Client: The site on our target, an IS66 Orf2 like protein from Succinivibrionaceae, mixes greasy side chains, positive charges and a strand with backbone groups available for hydrogen bonding. How does a nanobody satisfy all of those at once?

The target sequence: MSILSSTGKILLVREPVCGRFGIHKLMAMISSGSIGVKWNGIDEISVITFNRKRSICKVLHIDQYGVDCTTRILNTGLFQVLFEEDALPIHLTRNELESLLGNGSFPTRKLDNVA

The starting nanobody: QVQLQESGGGLVQTGGSLRLSCKASGRTDIISAMAWSRQAPGKQREFVASIGWSSGRTYYSGSVKGRFTVSRDNAKETVYLQMNDLKPEDSAVYYCAAENKYFADVDDGGFQYWGRGTQVTVSS

In silico complex, binder last:
Amino acid sequence: MSILSSTGKILLVREPVCGRFGIHKLMAMISSGSIGVKWNGIDEISVITFNRKRSICKVLHIDQYGVDCTTRILNTGLFQVLFEEDALPIHLTRNELESLLGNGSFPTRKLDNVA
Amino acid sequence: QVQLQESGGGLVQTGGSLRLSCKASGRTDIISAMAWSRQAPGKQREFVASIGWSSGRTYYSGSVKGRFTVSRDNAKETVYLQMNDLKPEDSAVYYCAAENKYFADVDDGGFQYWGRGTQVTVSS
């Protein structure tokens, strides 16, 4: 199962987002000036959110033809996201993000290290 | 939005020193970190150093560790890159970058804002 598009830009929202938000509310939130995802109307973009409890992940995929939203909940445990600190010099690679979405975690890295 | 302007680039001899500056303006309240990257002709852009906007925590690539120092002047909203013991392989366009505290760009190292770059040339 592929949760993320093989192409396109991937944005991870750092602040919690309500897990009950549907496509229209997520689009409105993302388009707001405060968060301000600047989509150019053509290129694929995926926007990934987690709720505060880290029990629900939403992937909003946008392309020139439409929008879809995938809601993912793990059978056990919580997504081990890095929203615990407000200044992260380390960002998830695409492979790490696929692992996080798939099974809730990724290989452990020091939070304060950058290659 | 955030605007970044680099300065301080130039020509310097091997073993010399140079100090780059990056002034942030606009919506600087949304910045979580600042970084320096560089790109030599025909090569991919590579990470050089970063500093947390609030924390002041610094990180360095292996190729510059011990020779380069990143720092921040909070009052001036400016980040510096002090480059010592420069080598010809350090020649590149140096870019200032800033990380948004609200979201991360997964494939772009997390940085959404980039300066125009400043050329550093280290002669033999």
């Amino acid at each position: 199962m592929s949760i993320l598009s093989s192409t396109g830009k991937i944005l991870l929202v750092r602040e919690p987002v309500c897990g009950r938000f549907g496509i229209h509310k997520l689009m409105a939130m993302i388009s707001s000036g405060s968060i301000g995802v600047k989509w150019n109307g053509i290129d694929e973009i995926s926007v990934i959110t987690f709720n505060r409890k880290r029990s629900i992940c939403k992937v909003l995929h946008i392309d020139q033809y439409g929008v879809d939203c995938t809601t993912r909940i793990l059978n056990t445990g919580l997504f081990q996201v890095l929203f615990e600190e407000d200044a992260l010099p380390i960002h998830l690679t695409r492979n790490e993000l696929e692992s996080l979405l798939g099974n809730g975690s990724f290989p452990t890295r020091k939070l304060d290290n950058v290659a | 939005q955030v605007q970044l302007q680099e300065s301080g680039g130039g020509l310097v001899q091997t073993g010399g020193s140079l100090r780059l500056s990056c002034k942030a303006s606009g919506r600087t309240d949304i910045i979580s970190a600042m970084a320096w990257s560089r790109q030599a002709p025909g090569k991919q852009r590579e990470f050089v150093a970063s500093i947390g906007w609030s924390s002041g925590r610094t990180y360095y690539s292996g190729s510059v560790k011990g020779r380069f120092t990143v720092s921040r002047d909070n009052a001036k909203e400016t980040v510096y890159l002090q480059m010592n013991d420069l080598k010809p392989e350090d020649s590149a366009v140096y870019y200032c970058a800033a990380e948004n505290k609200y979201f991360a760009d997964v494939d772009d190292g997390g940085f959404q804002y980039w300066g125009r770059g400043t050329q550093v040339t280290v002669s033999s």

Consultant: Mostly through CDR3. Numbering each chain sequentially, binder Y102, A104 and V106 pair backbone to backbone with target R14, L12 and I10. Binder E99, D105 and D107 form salt bridges with target R14, K9 and R94. All the structures and binding outcomes here come from computation, not measurement.

Client: Swaps are always in the binder, and the parent sequence is the best design so far. What about N100R, where the CDR3 asparagine grazes target R14?

Consultant: That mutant is predicted to bind more weakly. It has no reliable pose, though another positive charge near target R14 may be unwelcome.

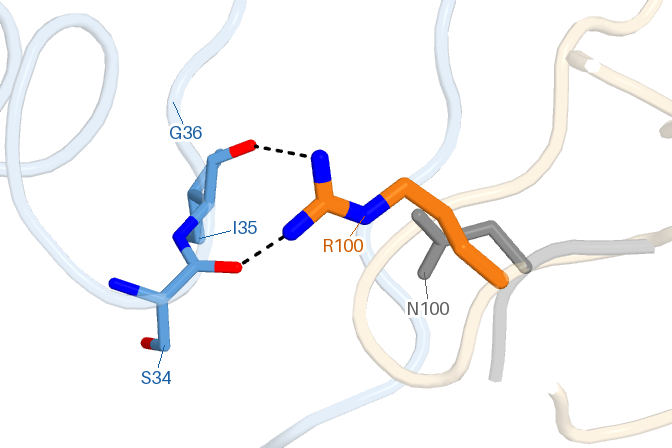
N100R beside target S34, I35 and G36, with the old side chain gray, the new one orange and target residues blue. The close-ups each come from a single predicted structure, whose polar contacts are dashed; only those that persist from model to model count as bonds in the text.

Client: And F103Y? The phenylalanine rests against target L11, V13 and I35.

Consultant: This one is predicted to bind more tightly and becomes the parent sequence. Tyrosine keeps target L11 and otherwise meets G36 and V37. Plausibly the ring still covers the greasy patch while its hydroxyl suits the more polar edge.

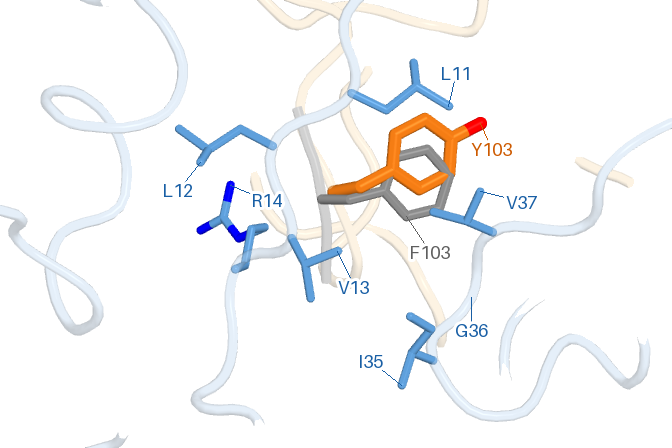
F103Y among target L11 to R14 and I35 to V37.

Client: What about S54R with Y102L? S54, in CDR2, has no lasting contact, while Y102 pairs with target R14 and leans on G36.

Consultant: Together they are predicted to bind more weakly. R54 only brushes target E85, and L102 keeps the backbone bond while touching target I35 and G36. Those contacts don't explain the loss.

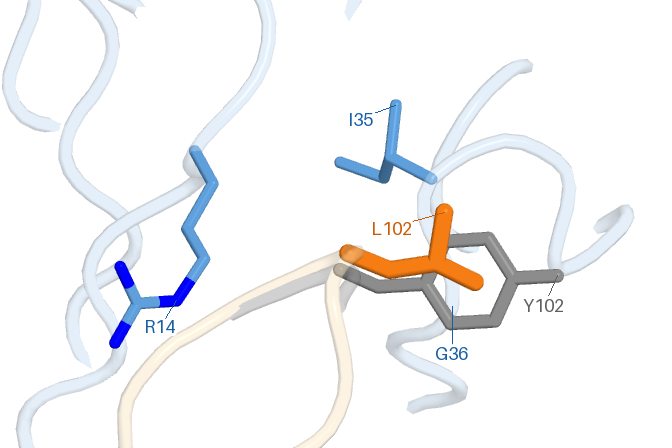
Y102L with target R14, I35 and G36.

Client: Suppose Y102L comes with Y103F, changing both tyrosines that touch target G36?

Consultant: The mutant is predicted to bind more weakly, and its placement is uncertain. Undoing the helpful swap at 103 probably contributes, but the leucine may too.

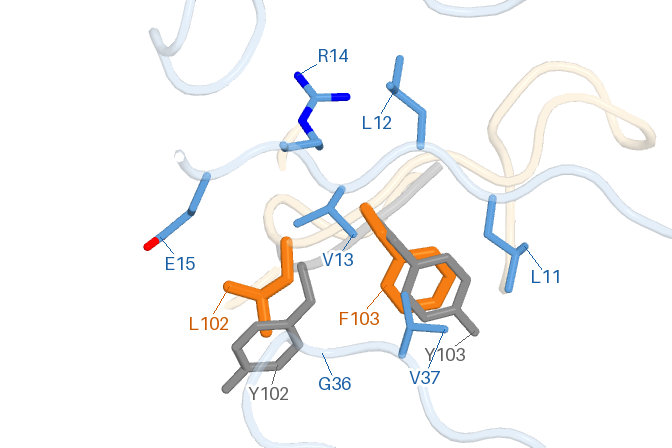
Y103F and Y102L near target L11 to E15, G36 and V37.

Client: How about S32K with R57K? S32, in CDR1, just reaches target R14, and R57, in CDR2, has no regular partner.

Consultant: The pair is predicted to bind far more weakly, with no dependable pose. K32 might repel target R14, although neither swap is tested alone.

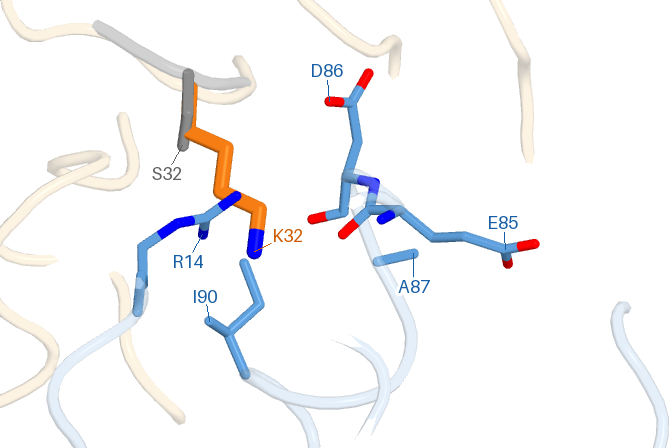
S32K laid onto the earlier pose, near target R14, E85, D86, A87 and I90.

Client: Take A104K with D107N. A104 pairs with target L12, and D107 bridges to target R94.

Consultant: Predicted binding is about unchanged, so the parent sequence stays. K104 keeps the backbone bond and reaches target L88 and L92, but sits near the like charge of R14. N107 trades the salt bridge for a hydrogen bond to the target I10 backbone. Binder F47 and F111 pick up target I90, and binder S54 bonds to target E85. Gains and costs may cancel.

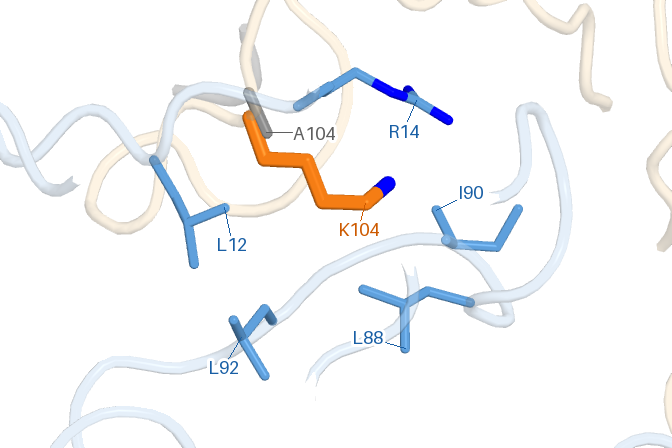
A104K with target L12, R14, L88, I90 and L92.

Client: What does Y102H do alone, replacing the ring that lies on target G36?

Consultant: It is predicted to bind far more weakly. No trustworthy pose emerges; in this sequence, the smaller, more polar ring may support the loop less well.

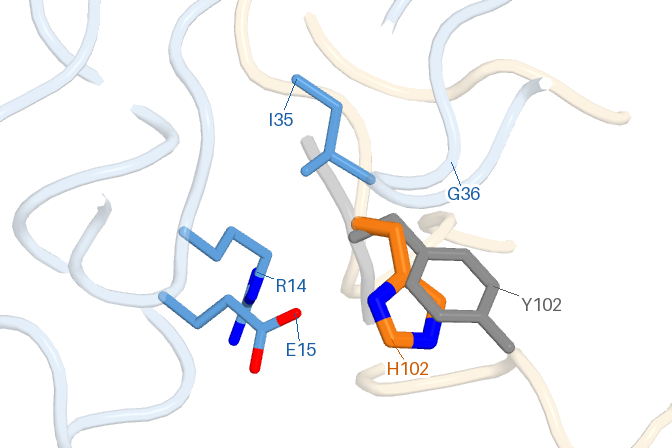
Y102H laid onto the earlier pose, with target R14, E15, I35 and G36.

Client: And N100H with Q112A? N100 skims target R14, and Q112 makes no consistent contact.

Consultant: This mutant is predicted to bind more tightly, and both swaps join the parent sequence. The pose shifts, H100 gains a backbone hydrogen bond with target R14, and A112 still has no steady partner. The new bond may help, but the credit can't be divided.

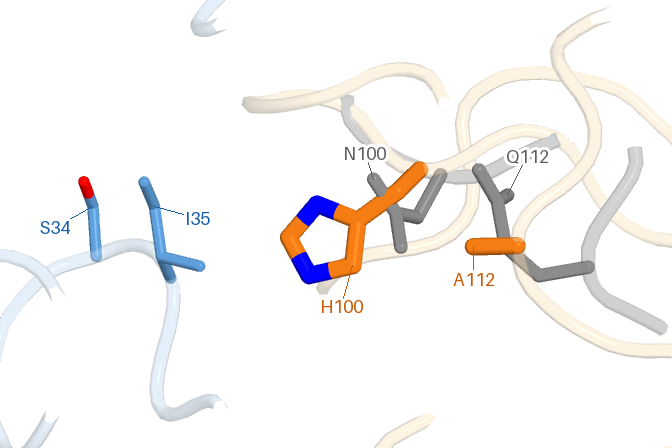
N100H and Q112A, with target S34 and I35.

Client: In that pose, Y102 pairs with target R14 and lies against E15. How does Y102H fare here?

Consultant: Again it is predicted to bind far more weakly, without a settled pose. The shift alone apparently doesn't accommodate histidine.

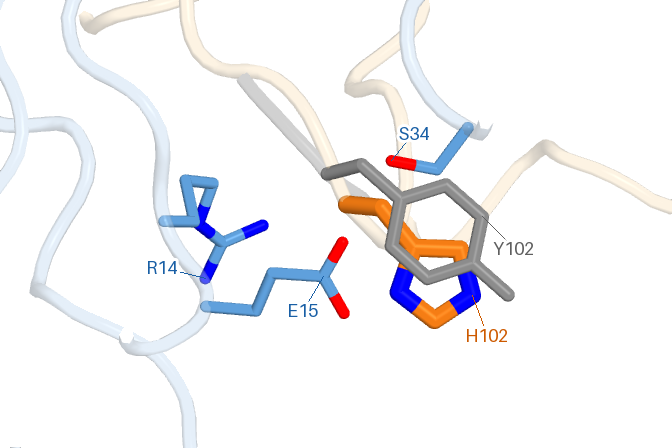
Y102H laid onto the earlier pose, beside target R14, E15 and S34.

Client: What about G109N, at a glycine lightly touching target I90 and H91?

Consultant: With asparagine, the nanobody is predicted to bind far more weakly. Its contacts can't be assigned, but the loop may need glycine's small size or backbone freedom.

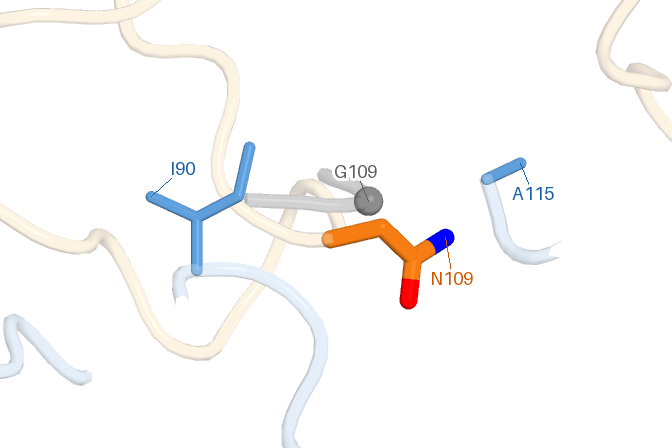
G109N laid onto the earlier pose, near target I90 and A115.

Client: Suppose I30S accompanies Y102H? I30, in CDR1, has no stable contact, and Y102 still meets target R14 and E15.

Consultant: That combination is predicted to bind far more weakly and finds no clear pose. I30S seems to offer the histidine no rescue.

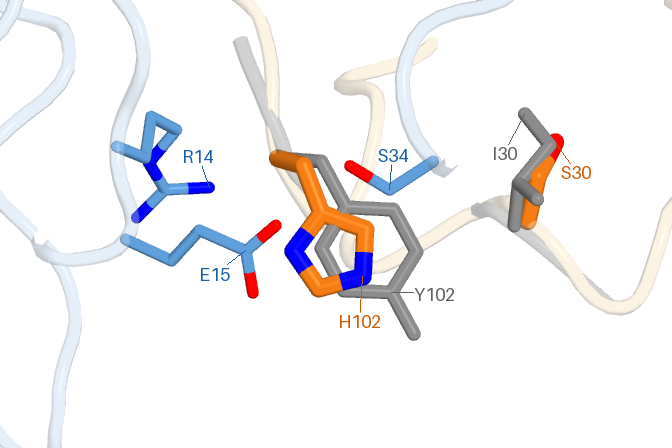
Y102H and I30S laid onto the earlier pose, with target R14, E15 and S34.

Client: And A104P? The alanine pairs with target L12 and now touches I90.

Consultant: The proline mutant is predicted to bind far more weakly. There is no reliable pose to inspect, but proline lacks a backbone NH and constrains the chain, which probably disrupts strand pairing.

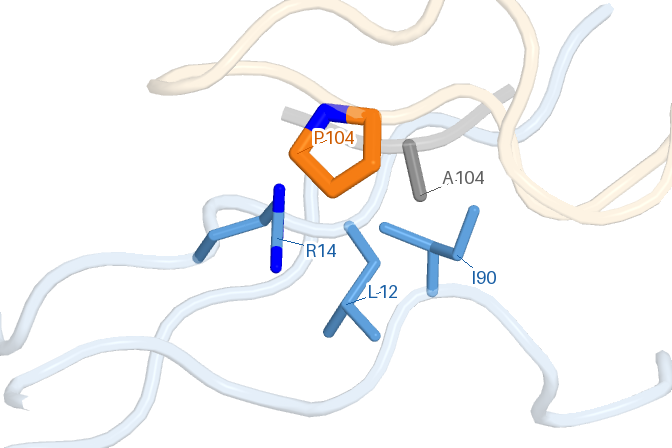
A104P laid onto the earlier pose, facing target L12, R14 and I90.

Client: What of Y102H with D108N? Y102 has its target R14 and E15 contacts, while D108 holds nothing steadily.

Consultant: These two are predicted to bind more tightly, and both enter the parent sequence. H102 keeps the backbone bond to target R14, hydrogen bonds to E15, and nestles against E15 and I35. N108 grazes target K9, and binder E99 now also lies along target R14. Since Y102H alone loses against the same parent, D108N makes the difference here. Removing a charge from this acidic stretch may let the loop settle, though D108N by itself is untested.

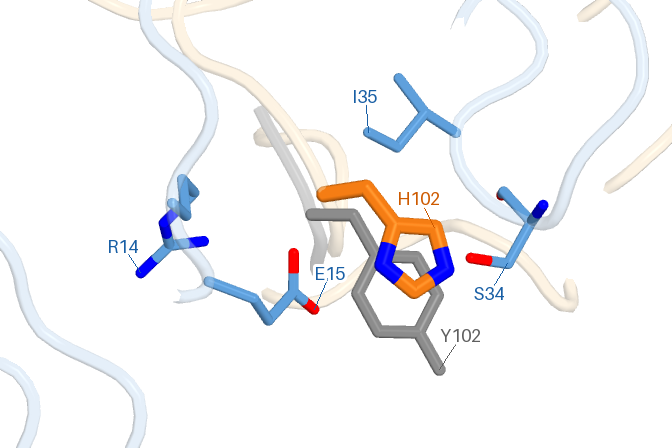
Y102H with target R14, E15, S34 and I35.

Client: How about A104M with V106D? Both positions pair with the target strand, and V106 sits against target I10, R94 and L97.

Consultant: The mutant is predicted to bind far more weakly, with no convincing pose. Putting a carboxylate against target I10 and L97 is a likely cost, but methionine may share the blame.

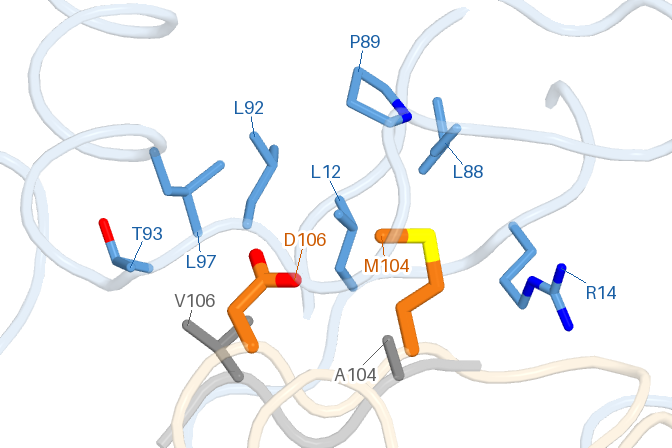
V106D and A104M laid onto the earlier pose, with target residues including L12, R14, L92 and L97.

Client: And R57M with E99Q? R57 now brushes target A115, and E99 lies along target R14 in a salt bridge.

Consultant: This pair is predicted to bind more weakly. M57 grazes target N113, Q99 stays against target R14 with a hydrogen bond, and binder F111 loses target H91. Giving up the charge pair is a plausible cause, though it isn't isolated.

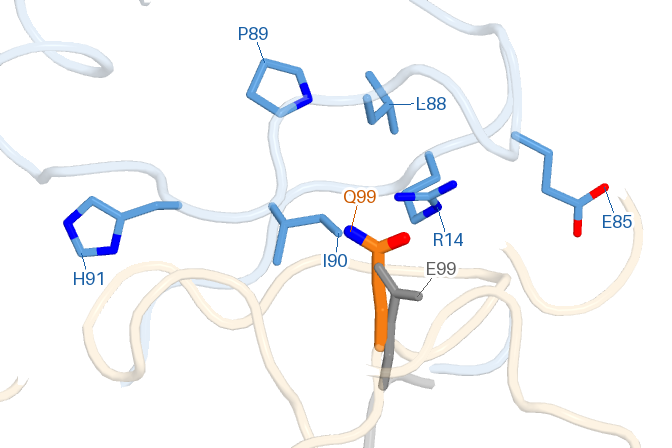
E99Q with target R14, E85 and L88 to H91.

Client: What about D105I with F111H? D105 bridges to target K9 and touches L11, while F111 rests on target H91.

Consultant: The result is predicted to bind far more weakly. I105 touches target K9 without a charge pair, H111 hardly reaches target H91, and binder D107 loses its bridge to target R94. Binder Y103 gains a backbone hydrogen bond with target R14, and binder V106 adds target L92 and T93, but these apparently can't offset the losses.

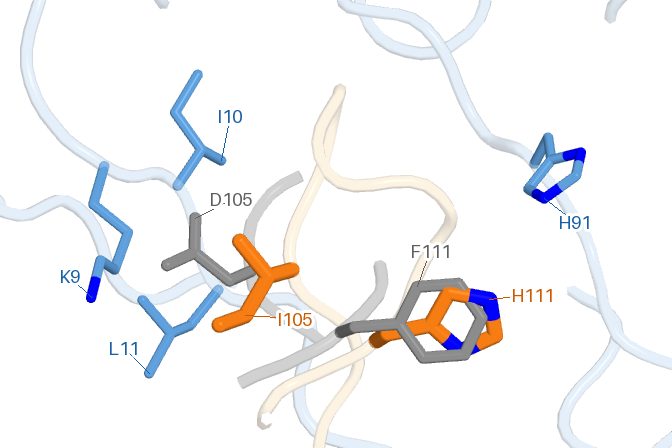
D105I and F111H with target K9, I10, L11 and H91.

Client: Which design comes out best overall?

Consultant: The one carrying N100H, Y102H, F103Y, D108N and Q112A. It is predicted to bind far more tightly than the start, with moderate confidence in the modelled interface.

Its sequence: QVQLQESGGGLVQTGGSLRLSCKASGRTDIISAMAWSRQAPGKQREFVASIGWSSGRTYYSGSVKGRFTVSRDNAKETVYLQMNDLKPEDSAVYYCAAEHKHYADVDNGGFAYWGRGTQVTVSS

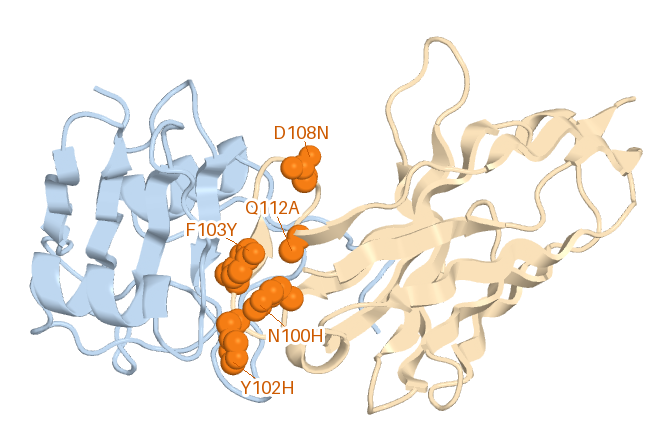
The final complex, with the target pale blue, the binder pale orange and side chains that differ from the start as orange spheres.

Client: So what does this target want from a binder?

Consultant: The predictions favor a CDR3 whose positions 102, 104 and 106 pair with the backbone of target R14, L12 and I10. They favor tyrosine at 103 over target L11 and V37, a greasy valine at 106 against target I10 and L97, and phenylalanine at 111 on target H91. Acids at 99, 105 and 107 meet target R14, K9 and R94, though losing the one at 107 is tolerated alongside A104K. Binder S32 and H100 add hydrogen bonds to target R14, and binder Y59 covers target N113 to A115.

Histidine at 102 is favored only with D108N; otherwise keep tyrosine. The predictions argue against arginine at 100, proline at 104 and asparagine at 109. Less certainly, since these come in pairs, they also discourage lysine at 32, leucine at 102, aspartate at 106 and removing the acid at 99 or 105.